# Redesigning a minibinder against a Mycoplasma struthionis DNA polymerase

The site posed a problem of mixed chemistry: its helices and nearby loops set isoleucine, leucine and valine among lysines, acidic residues and uncharged polar groups. A partner had to cover the hydrocarbon without stranding charges or hydrogen-bonding groups away from water. The target was a DNA-directed DNA polymerase from Mycoplasma struthionis, possibly a single domain of it, and the binder was a 65-residue minibinder that met it through helices 1 and 3.

Target sequence: MPSDLTILTKEIDKMLLLNNEIDKKAIENNNFFRSSNVEFALQDALLKKQSKAILIKKIKEQVDLGNPIIKIFSQINNIFIQAKKIAILKNYYSNEDISKKLNMHIYRLSLFIDFVKKTSIAKINELIKKMTEIDIDFKRGYISEEILLNKVTLELIK

Starting binder: SSKENLELFELILEFFKSLGGNNEEVEKLLKKFEKKFKSLPEPSEEQVIDFAESFFEALYKKKKQ

Structure prediction before any mutation:
Amino acid sequence: MPSDLTILTKEIDKMLLLNNEIDKKAIENNNFFRSSNVEFALQDALLKKQSKAILIKKIKEQVDLGNPIIKIFSQINNIFIQAKKIAILKNYYSNEDISKKLNMHIYRLSLFIDFVKKTSIAKINELIKKMTEIDIDFKRGYISEEILLNKVTLELIK
Amino acid sequence: SSKENLELFELILEFFKSLGGNNEEVEKLLKKFEKKFKSLPEPSEEQVIDFAESFFEALYKKKKQ
């Protein structure tokens, strides 16, 4: 029991560190009106499981407005990492406590909770693994940014 | 519906084309896959996704070279 809580706390700390790094880089790179509006639209489409066509259109909107592909990828990846983190925390904490721990508005937390229920933790884990593989291929120079975004988009609509 | 699935296919291909730029080999591959897709009778959404994945895999091989 104590070792289980210690292991869980370490996993949560690792996930919080990773999420904080991704969020910080995305915010610091661009503080434009277009970034906030199109970021919410894409995240909303993902969390609400809107149609595949809407999802593609929201990704294309960010590309057309000049948002860097790496930032678009970071937004998408962060959604799945946050969803996994929330799925774990739900086993131990109330929604109000999770909202405070993650500094996340209670409404947005509810979107993540609904997303986890509709998608399953197994599918979320699969998507995180796929996004990690794509990221590694890109950082090693095996694929271009354009191929990265196309692979990510395909994994999202599958 | 078959119409919605055709529209989804066209949206996917337009998105991939917009990312690929002005590459003649990409355009040739696009035309080949568009011809194959339009020969399909009443494609399902799953067939649209499978076909788009096949196109992307072909594109990835060419870009990697």
């Amino acid at each position: 029991m104590p070792s289980d809580l210690t292991i869980l706390t370490k996993e949560i700390d690792k996930m919080l560190l990773l999420n904080n790094e991704i969020d910080k880089k995305a915010i610091e790179n661009n503080n434009f009106f277009r970034s906030s509006n199109v970021e919410f639209a894409l995240q909303d489409a993902l969390l609400k499981k809107q149609s595949k066509a809407i999802l593609i259109k929201k990704i294309k909107e960010q590309v057309d407005l000049g948002n860097p592909i790496i930032k678009i990828f970071s937004q998408i990846n962060n959604i799945f990492i946050q969803a996994k983190k929330i799925a774990i925390l739900k086993n131990y904490y109330s929604n109000e406590d999770i909202s405070k721990k993650l500094n996340m508005h209670i409404y947005r937390l509810s979107l993540f909770i609904d997303f986890v229920k509709k998608t399953s933790i197994a599918k979320i884990n699969e998507l995180i693994k796929k996004m990690t593989e794509i990221d590694i291929d890109f950082k090693r120079g095996y694929i271009s940014e354009e191929i990265l975004l196309n692979k990510v988009t395909l994994e999202l609509i599958k | 519906s078959s119409k919605e699935n055709l529209e989804l296919f066209e949206l996917i291909l337009e998105f991939f084309k917009s990312l690929g730029g002005n590459n003649e080999e990409v355009e040739k591959l696009l035309k080949k896959f568009e011809k194959k897709f339009k020969s399909l009778p009443e494609p399902s959404e799953e067939q649209v996704i499978d076909f788009a994945e096949s196109f992307f895999e072909a594109l990835y091989k060419k870009k990697k070279q």

All structures and binding effects described here were predicted by computation, and none was measured in a laboratory. In each round a script altered the parent sequence, meaning the best design up to that point, and the variant was compared with that parent. Changes always refer to the binder.

## Round 1: Ile12→Val

Ile12, in helix 1, lay against target Ile56 and Ile157. Shortening it to valine left predicted binding about the same, and the parent sequence stayed. Valine only grazed both isoleucines, and binder Leu11 lost contact with target Ile56, so a slightly looser fit seemed tolerable here.

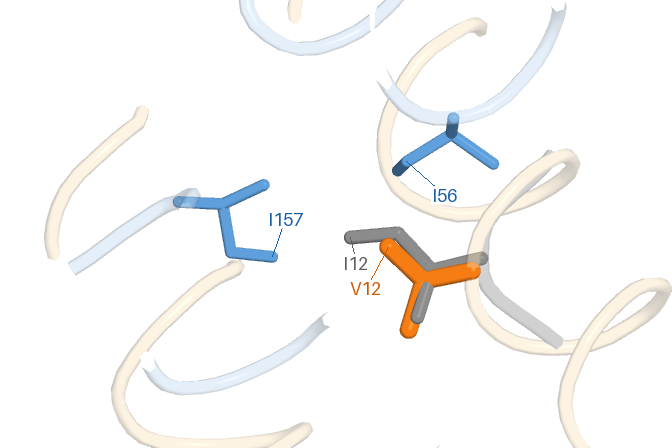
Ile12→Val beside target Ile56 and Ile157, with the old side chain gray, the new one orange and target residues blue. In every panel, a dashed line is a polar contact in that particular model; the discussion ignores those that don't recur across predictions.

## Round 2: Leu19→Tyr

Further along helix 1, Leu19 touched target Glu146, Leu149 and Asn150. The tyrosine variant was an equivalent predicted binder and was set aside. Its ring kept target Leu149 and reached Val63 while leaving the polar pair, apparently an even trade.

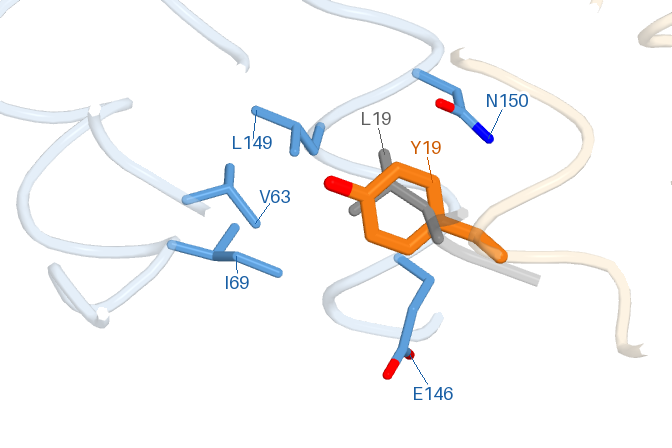
Leu19→Tyr with target Val63, Ile69, Glu146, Leu149 and Asn150.

## Round 3: Tyr60→Trp

Tyr60, in helix 3, rested on target Ile143 and Ile147. Tryptophan made no appreciable difference to predicted binding and was not kept. It held both contacts and added target Tyr142, suggesting that extra coverage of this loop was worth little.

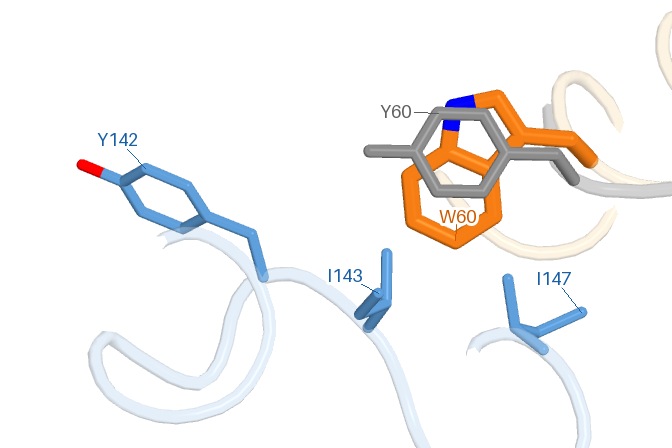
Tyr60→Trp with target Tyr142, Ile143 and Ile147.

## Round 4: Leu8→Val

Leu8, early in helix 1, sat against target Lys52 and Ala53. Valine was predicted to weaken binding and was dropped. The complex could not be modelled with confidence, so its contacts were unknown. Valine's shorter reach and poorer fit to helical backbones were both possible causes.

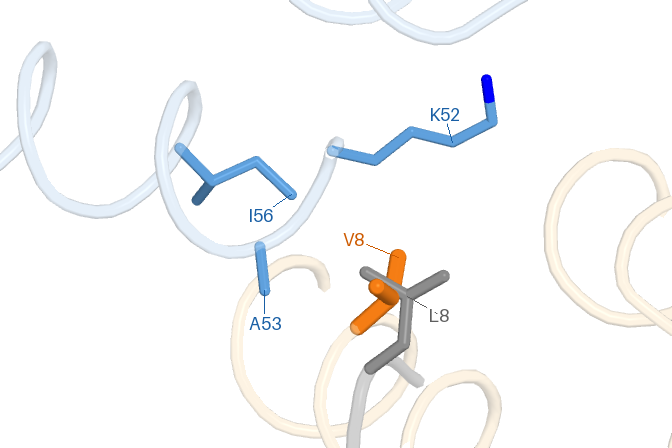
Leu8→Val with target Lys52, Ala53 and Ile56.

## Round 5: Leu59→Gln

Leu59, in helix 3, had no consistent contact with the target. Predicted binding held level with glutamine, and the parent sequence remained. Glutamine found no regular partner either, which probably explained why the added polarity mattered so little.

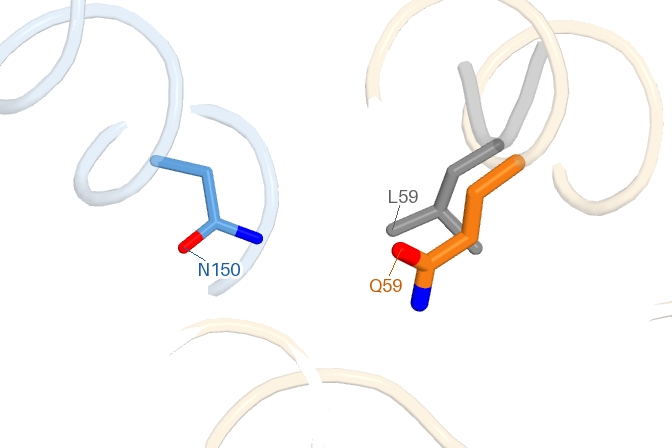
Leu59→Gln near target Asn150.

## Round 6: Phe15→Tyr

Phe15 projected from helix 1 among target Ile56, Ile59, Lys60, Leu149 and Thr153. With tyrosine, the design was expected to bind about as well, and it was not adopted. The new residue hydrogen-bonded to target Thr153 and kept both isoleucines but lost Lys60 and Leu149. The bond may only have repaid the lost packing and the cost of taking a hydroxyl out of water.

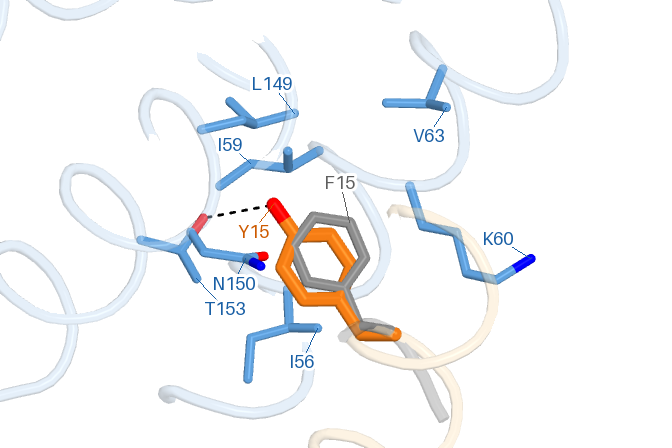
Phe15→Tyr among target Ile56, Ile59, Lys60, Val63, Leu149, Asn150 and Thr153.

## Round 7: Leu11→Ala + Phe15→Trp

Leu11 touched target Ala53, Ile56 and Lys57, one helical turn from Phe15 in its largely hydrophobic pocket. Together, the changes were predicted to strengthen binding, and this design became the parent sequence.

Ala11 retained target Ala53 and Ile56, while Trp15 kept all of phenylalanine's partners and added a hydrogen bond to target Asn150. Binder Glu45 also formed a salt bridge with target Lys52, although binder Leu19 and Ile49 lost some packing. Alanine may have made room for the larger ring, but neither change was tested alone.

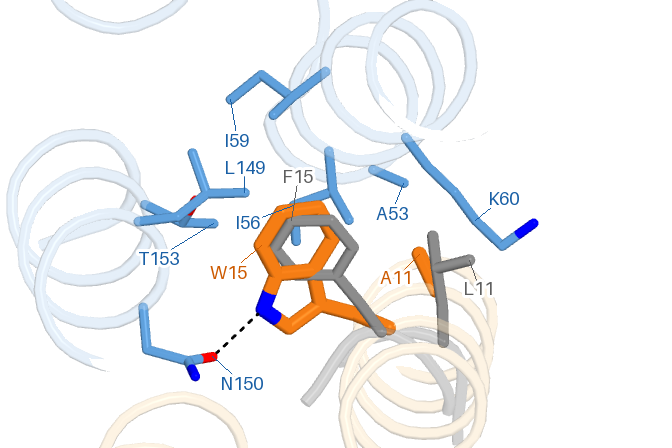
Leu11→Ala + Phe15→Trp with target Ala53, Ile56, Ile59, Lys60, Leu149, Asn150 and Thr153.

## Round 8: Ile12→Val + Phe56→Ile

Ile12 now leaned on target Ile157, and Phe56 in helix 3 covered target Ile147, Asn150, Lys151 and Leu154. The double variant was a comparable predicted binder and was not retained. Val12 made only faint contacts, and the new isoleucine kept just target Asn150 and Leu154. Binder Glu53 and Leu59 picked up target Leu154 and Ile147 respectively, perhaps compensating.

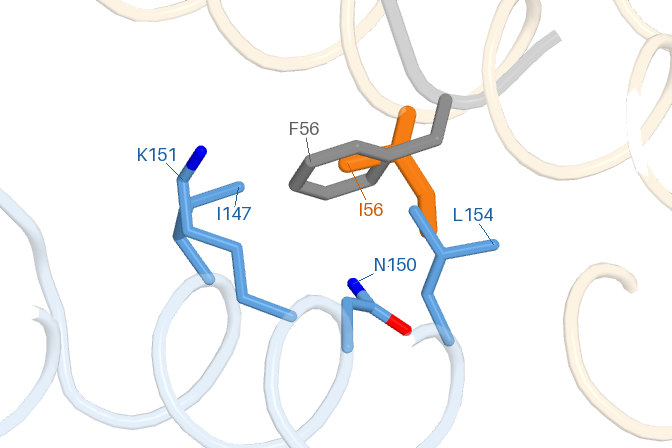
Phe56→Ile with target Ile147, Asn150, Lys151 and Leu154.

## Round 9: Trp15→Leu

Trp15 contacted target Ile56, Ile59, Lys60, Leu149 and Thr153 and hydrogen-bonded to Asn150. The leucine variant was expected to be a stronger binder and took over as the parent sequence.

Leucine gave up the hydrogen bond and target Leu149 but kept the other partners. Binder Ala11 reached target Lys57, and binder Ser18 met target Lys60 and hydrogen-bonded to Asp64, while binder Ile12 and Tyr60 lost some packing. A more compact hydrophobic side chain plausibly filled the pocket while letting helix 1 settle against the target.

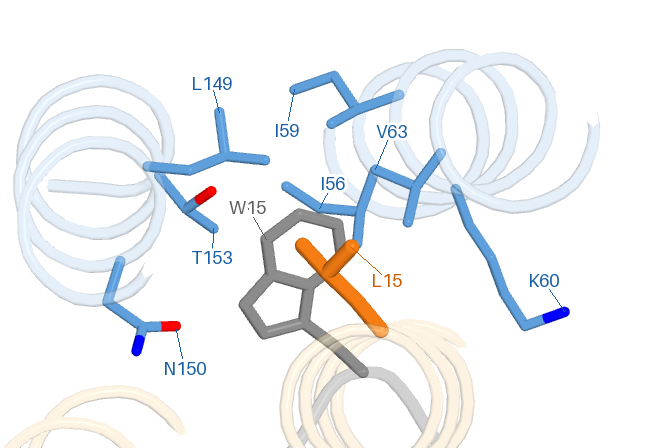
Trp15→Leu among target Ile56, Ile59, Lys60, Val63, Leu149, Asn150 and Thr153.

## Round 10: Lys64→Gln

Lys64, near the end of helix 3, made no lasting contact with the target. Removing its charge had essentially no effect on predicted binding, so lysine stayed. Glutamine was equally unengaged, as would suit a position facing solvent.

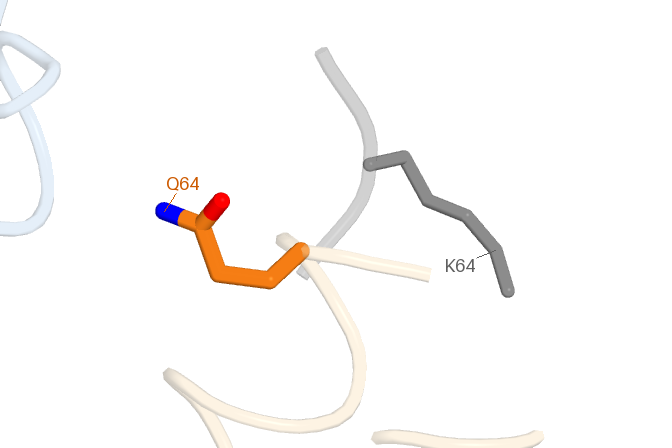
Lys64→Gln, with the old binder laid onto the new pose and no target residue close enough to draw.

## Round 11: Leu15→Ser

Leu15 nestled among target Ile56, Ile59, Lys60 and Thr153. Serine was predicted to weaken binding greatly and was discarded. It merely brushed target Ile56 and Asn150. A small polar group probably left the pocket underfilled, and renewed contact between binder Ile12 and target Ile157 did not make up for that.

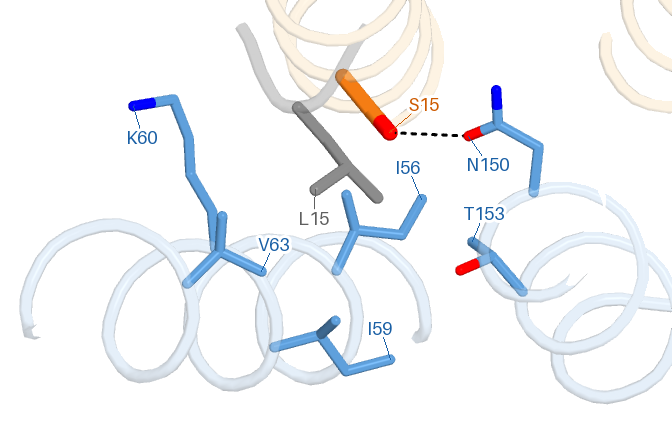
Leu15→Ser among target Ile56, Ile59, Lys60, Val63, Asn150 and Thr153.

## Round 12: Glu7→Ile

Glu7, in helix 1, only skimmed target Ala53. Isoleucine neither strengthened nor weakened predicted binding noticeably, and the parent sequence stood. It lightly touched target Ala53 and Lys57, likely too peripheral to bury much surface. Binder Ile12 and Leu19 gained contacts with target Ile56 and Ile69 respectively, without evident benefit.

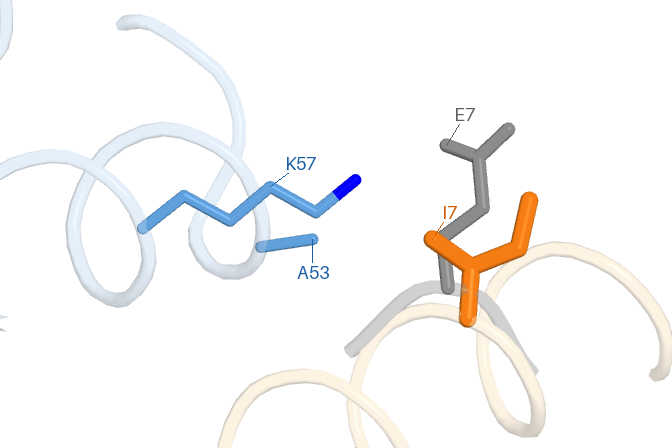
Glu7→Ile near target Ala53 and Lys57.

## Round 13: Phe55→Tyr

Phe55, in helix 3, had no regular partner on the target. Adding a hydroxyl gave a better predicted binder, which became the parent sequence.

Tyr55 approached target Glu146 and Asn150 only lightly. Elsewhere, binder Ile12 engaged target Ile56 and Ile157, and binder Phe16 met target Thr153, while binder Phe56 lost target Asn150. The hydroxyl may have suited this polar edge or adjusted the helices, but its own contacts were too faint to explain the gain.

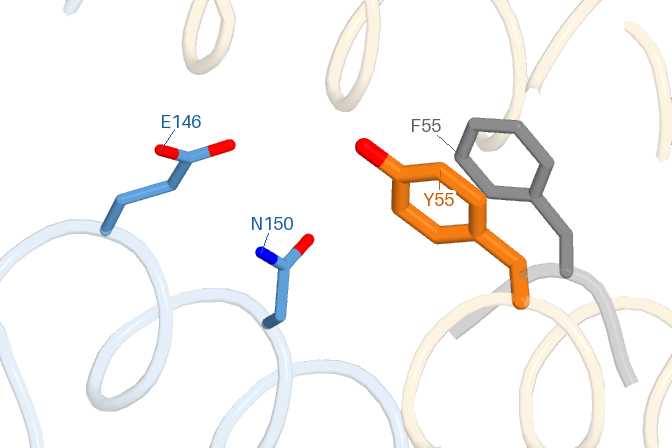
Phe55→Tyr near target Glu146 and Asn150.

## Round 14: Ala52→Gln + Lys63→Ser

In helix 3, Ala52 grazed target Leu154 and Ile157, while Lys63 formed a salt bridge with target Glu146 and lay along Ile147. This pair made a poorer predicted binder and was rejected.

Gln52 hydrogen-bonded to target Thr153 and the backbone of Asn150, and touched Leu154. Ser63 had no stable contact, though binder Tyr55 now hydrogen-bonded to target Glu146. Binder Leu15 and Phe16 both lost target Thr153, and binder Ile12 lost target Ile157. Crowding by glutamine or the missing salt bridge could have been responsible; the round did not separate them.

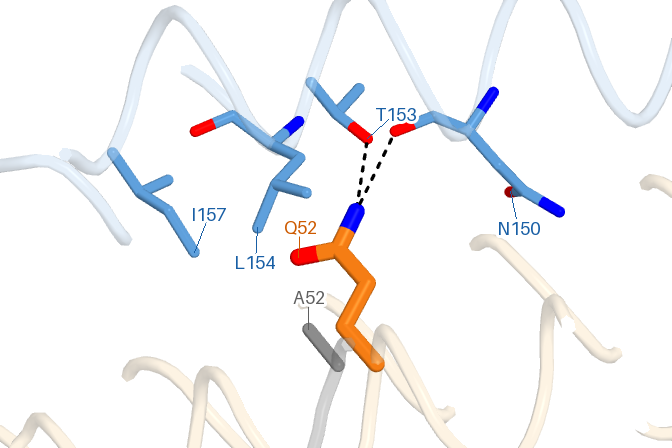
Ala52→Gln with target Asn150, Thr153, Leu154 and Ile157.

## Round 15: Ser18→Asn

Ser18, in helix 1, hydrogen-bonded to target Asp64. With asparagine, the design was expected to be a much weaker binder, and serine stayed. Asn18 lost that bond and only brushed target Val63, while binder Leu19 and Leu59 slipped off target Ile69 and Glu146 respectively. The bulkier amide seemingly could not reproduce the geometry of the short hydroxyl.

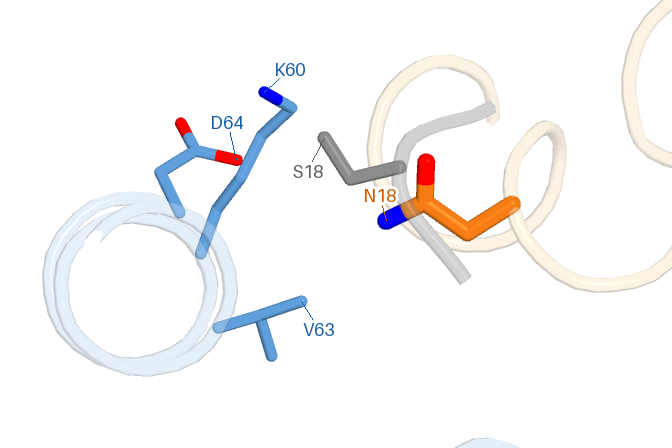
Ser18→Asn with target Lys60, Val63 and Asp64.

## Round 16: Leu15→Ala

Leu15 still occupied the pocket lined by target Ile56, Ile59, Lys60 and Thr153. Alanine produced a far poorer predicted binder and was not carried forward. It made only glancing contact with target Ile56 and Lys60, and peripheral contacts reshuffled. Because alanine is nonpolar and favors helices, this result, together with serine's, pointed to lost side-chain volume as the main problem.

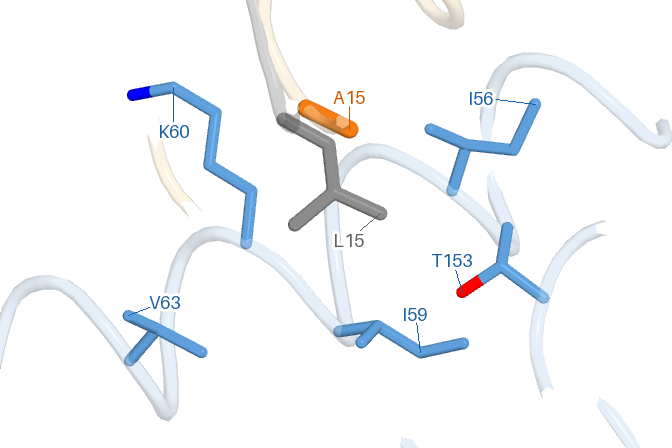
Leu15→Ala among target Ile56, Ile59, Lys60, Val63 and Thr153.

## Round 17: Gly20→Ala

Gly20, in helix 1, made marginal contact with target Glu146. Alanine was predicted to strengthen binding and entered the parent sequence.

Ala20 had no persistent target contact. Binder Phe56 regained target Asn150, but binder Leu19, Leu59 and Lys63 each lost some packing, so the contacts did not account for the gain. Replacing flexible glycine may instead have steadied the helix.

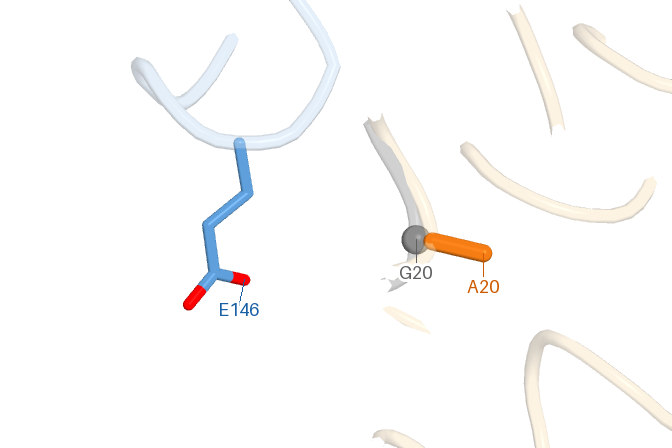
Gly20→Ala near target Glu146.

## Round 18: Lys64→Gln

In the current parent sequence, Lys64 just reached target Tyr142. Glutamine again left predicted binding essentially unchanged and was not kept. It made the same faint contact, suggesting that charge mattered little here.

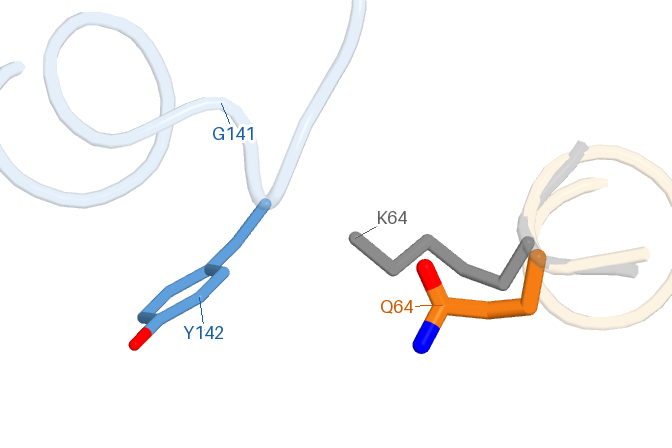
Lys64→Gln near target Gly141 and Tyr142.

## Round 19: Glu14→Trp

Glu14, in helix 1, lay against target Lys60. Tryptophan was predicted to weaken binding sharply, and the parent sequence was retained.

The ring contacted target Ile56, Lys60 and Val63, but the binder shifted. Binder Leu15 gained target Leu149 and Asn150, while binder Ala11 left target Ala53 and Lys57, and binder Ile12 left target Ile56. The bulky ring probably levered helix 1 out of place, and losing a negative charge beside a lysine may have added to the cost.

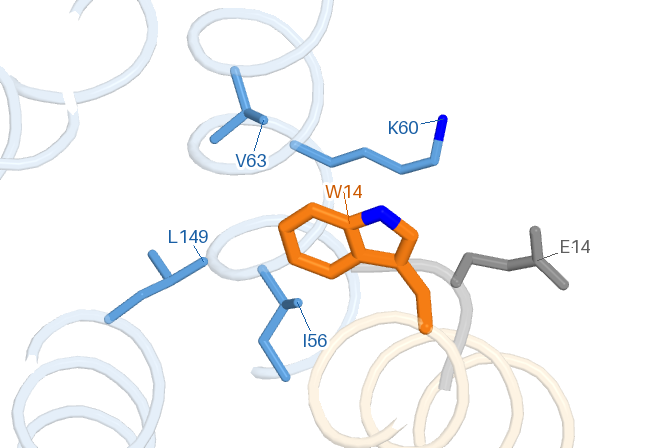
Glu14→Trp with target Ile56, Lys60, Val63 and Leu149.

## The final design

The best design came from round 17 and differed from the start by Leu11→Ala + Phe15→Leu + Gly20→Ala + Phe55→Tyr. It was expected to be a far stronger binder than the starting design, and its interface was modelled with confidence.

Final binder: SSKENLELFEAILELFKSLAGNNEEVEKLLKKFEKKFKSLPEPSEEQVIDFAESYFEALYKKKKQ

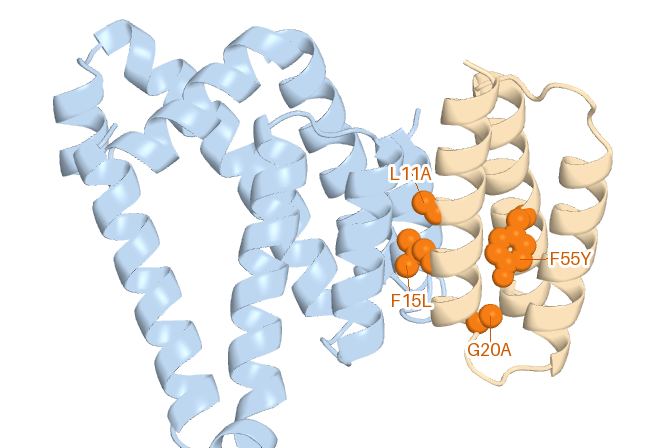
The final complex, with the target pale blue, the binder pale orange and side chains that differ from the start as orange spheres.

## What the predictions favored at this site

In helix 1, the predictions favored a substantial hydrophobic side chain at binder position 15, facing target Ile56, Ile59, Lys60 and Thr153. Aromatic rings were accommodated, leucine outdid tryptophan, and alanine or serine cost heavily. Around it, they favored Leu8 against target Lys52 and Ala53, Glu14 beside target Lys60, and the small hydroxyl of Ser18 at target Asp64. Binder Ala11, Ile12, Phe16 and Leu19 completed this face, with valine tolerated at 12 and tyrosine at 19.

Helix 3 supplied hydrophobic cover: binder Ile49 lay over target Ile157, and binder Phe56, Leu59 and Tyr60 gathered around target Ile147. Salt bridges from binder Glu45 to target Lys52 and from binder Lys63 to target Glu146 flanked the interface, though neither was tested alone. Binder Ala20 and Tyr55 were favored despite little direct contact.

The predictions argued against emptying the pocket at position 15, placing valine at 8, tryptophan at 14 or asparagine at 18, and combining Gln52 with Ser63. New hydrogen bonds or larger rings were no guarantee of stronger predicted binding, which appeared to depend more on keeping helix 1 well seated.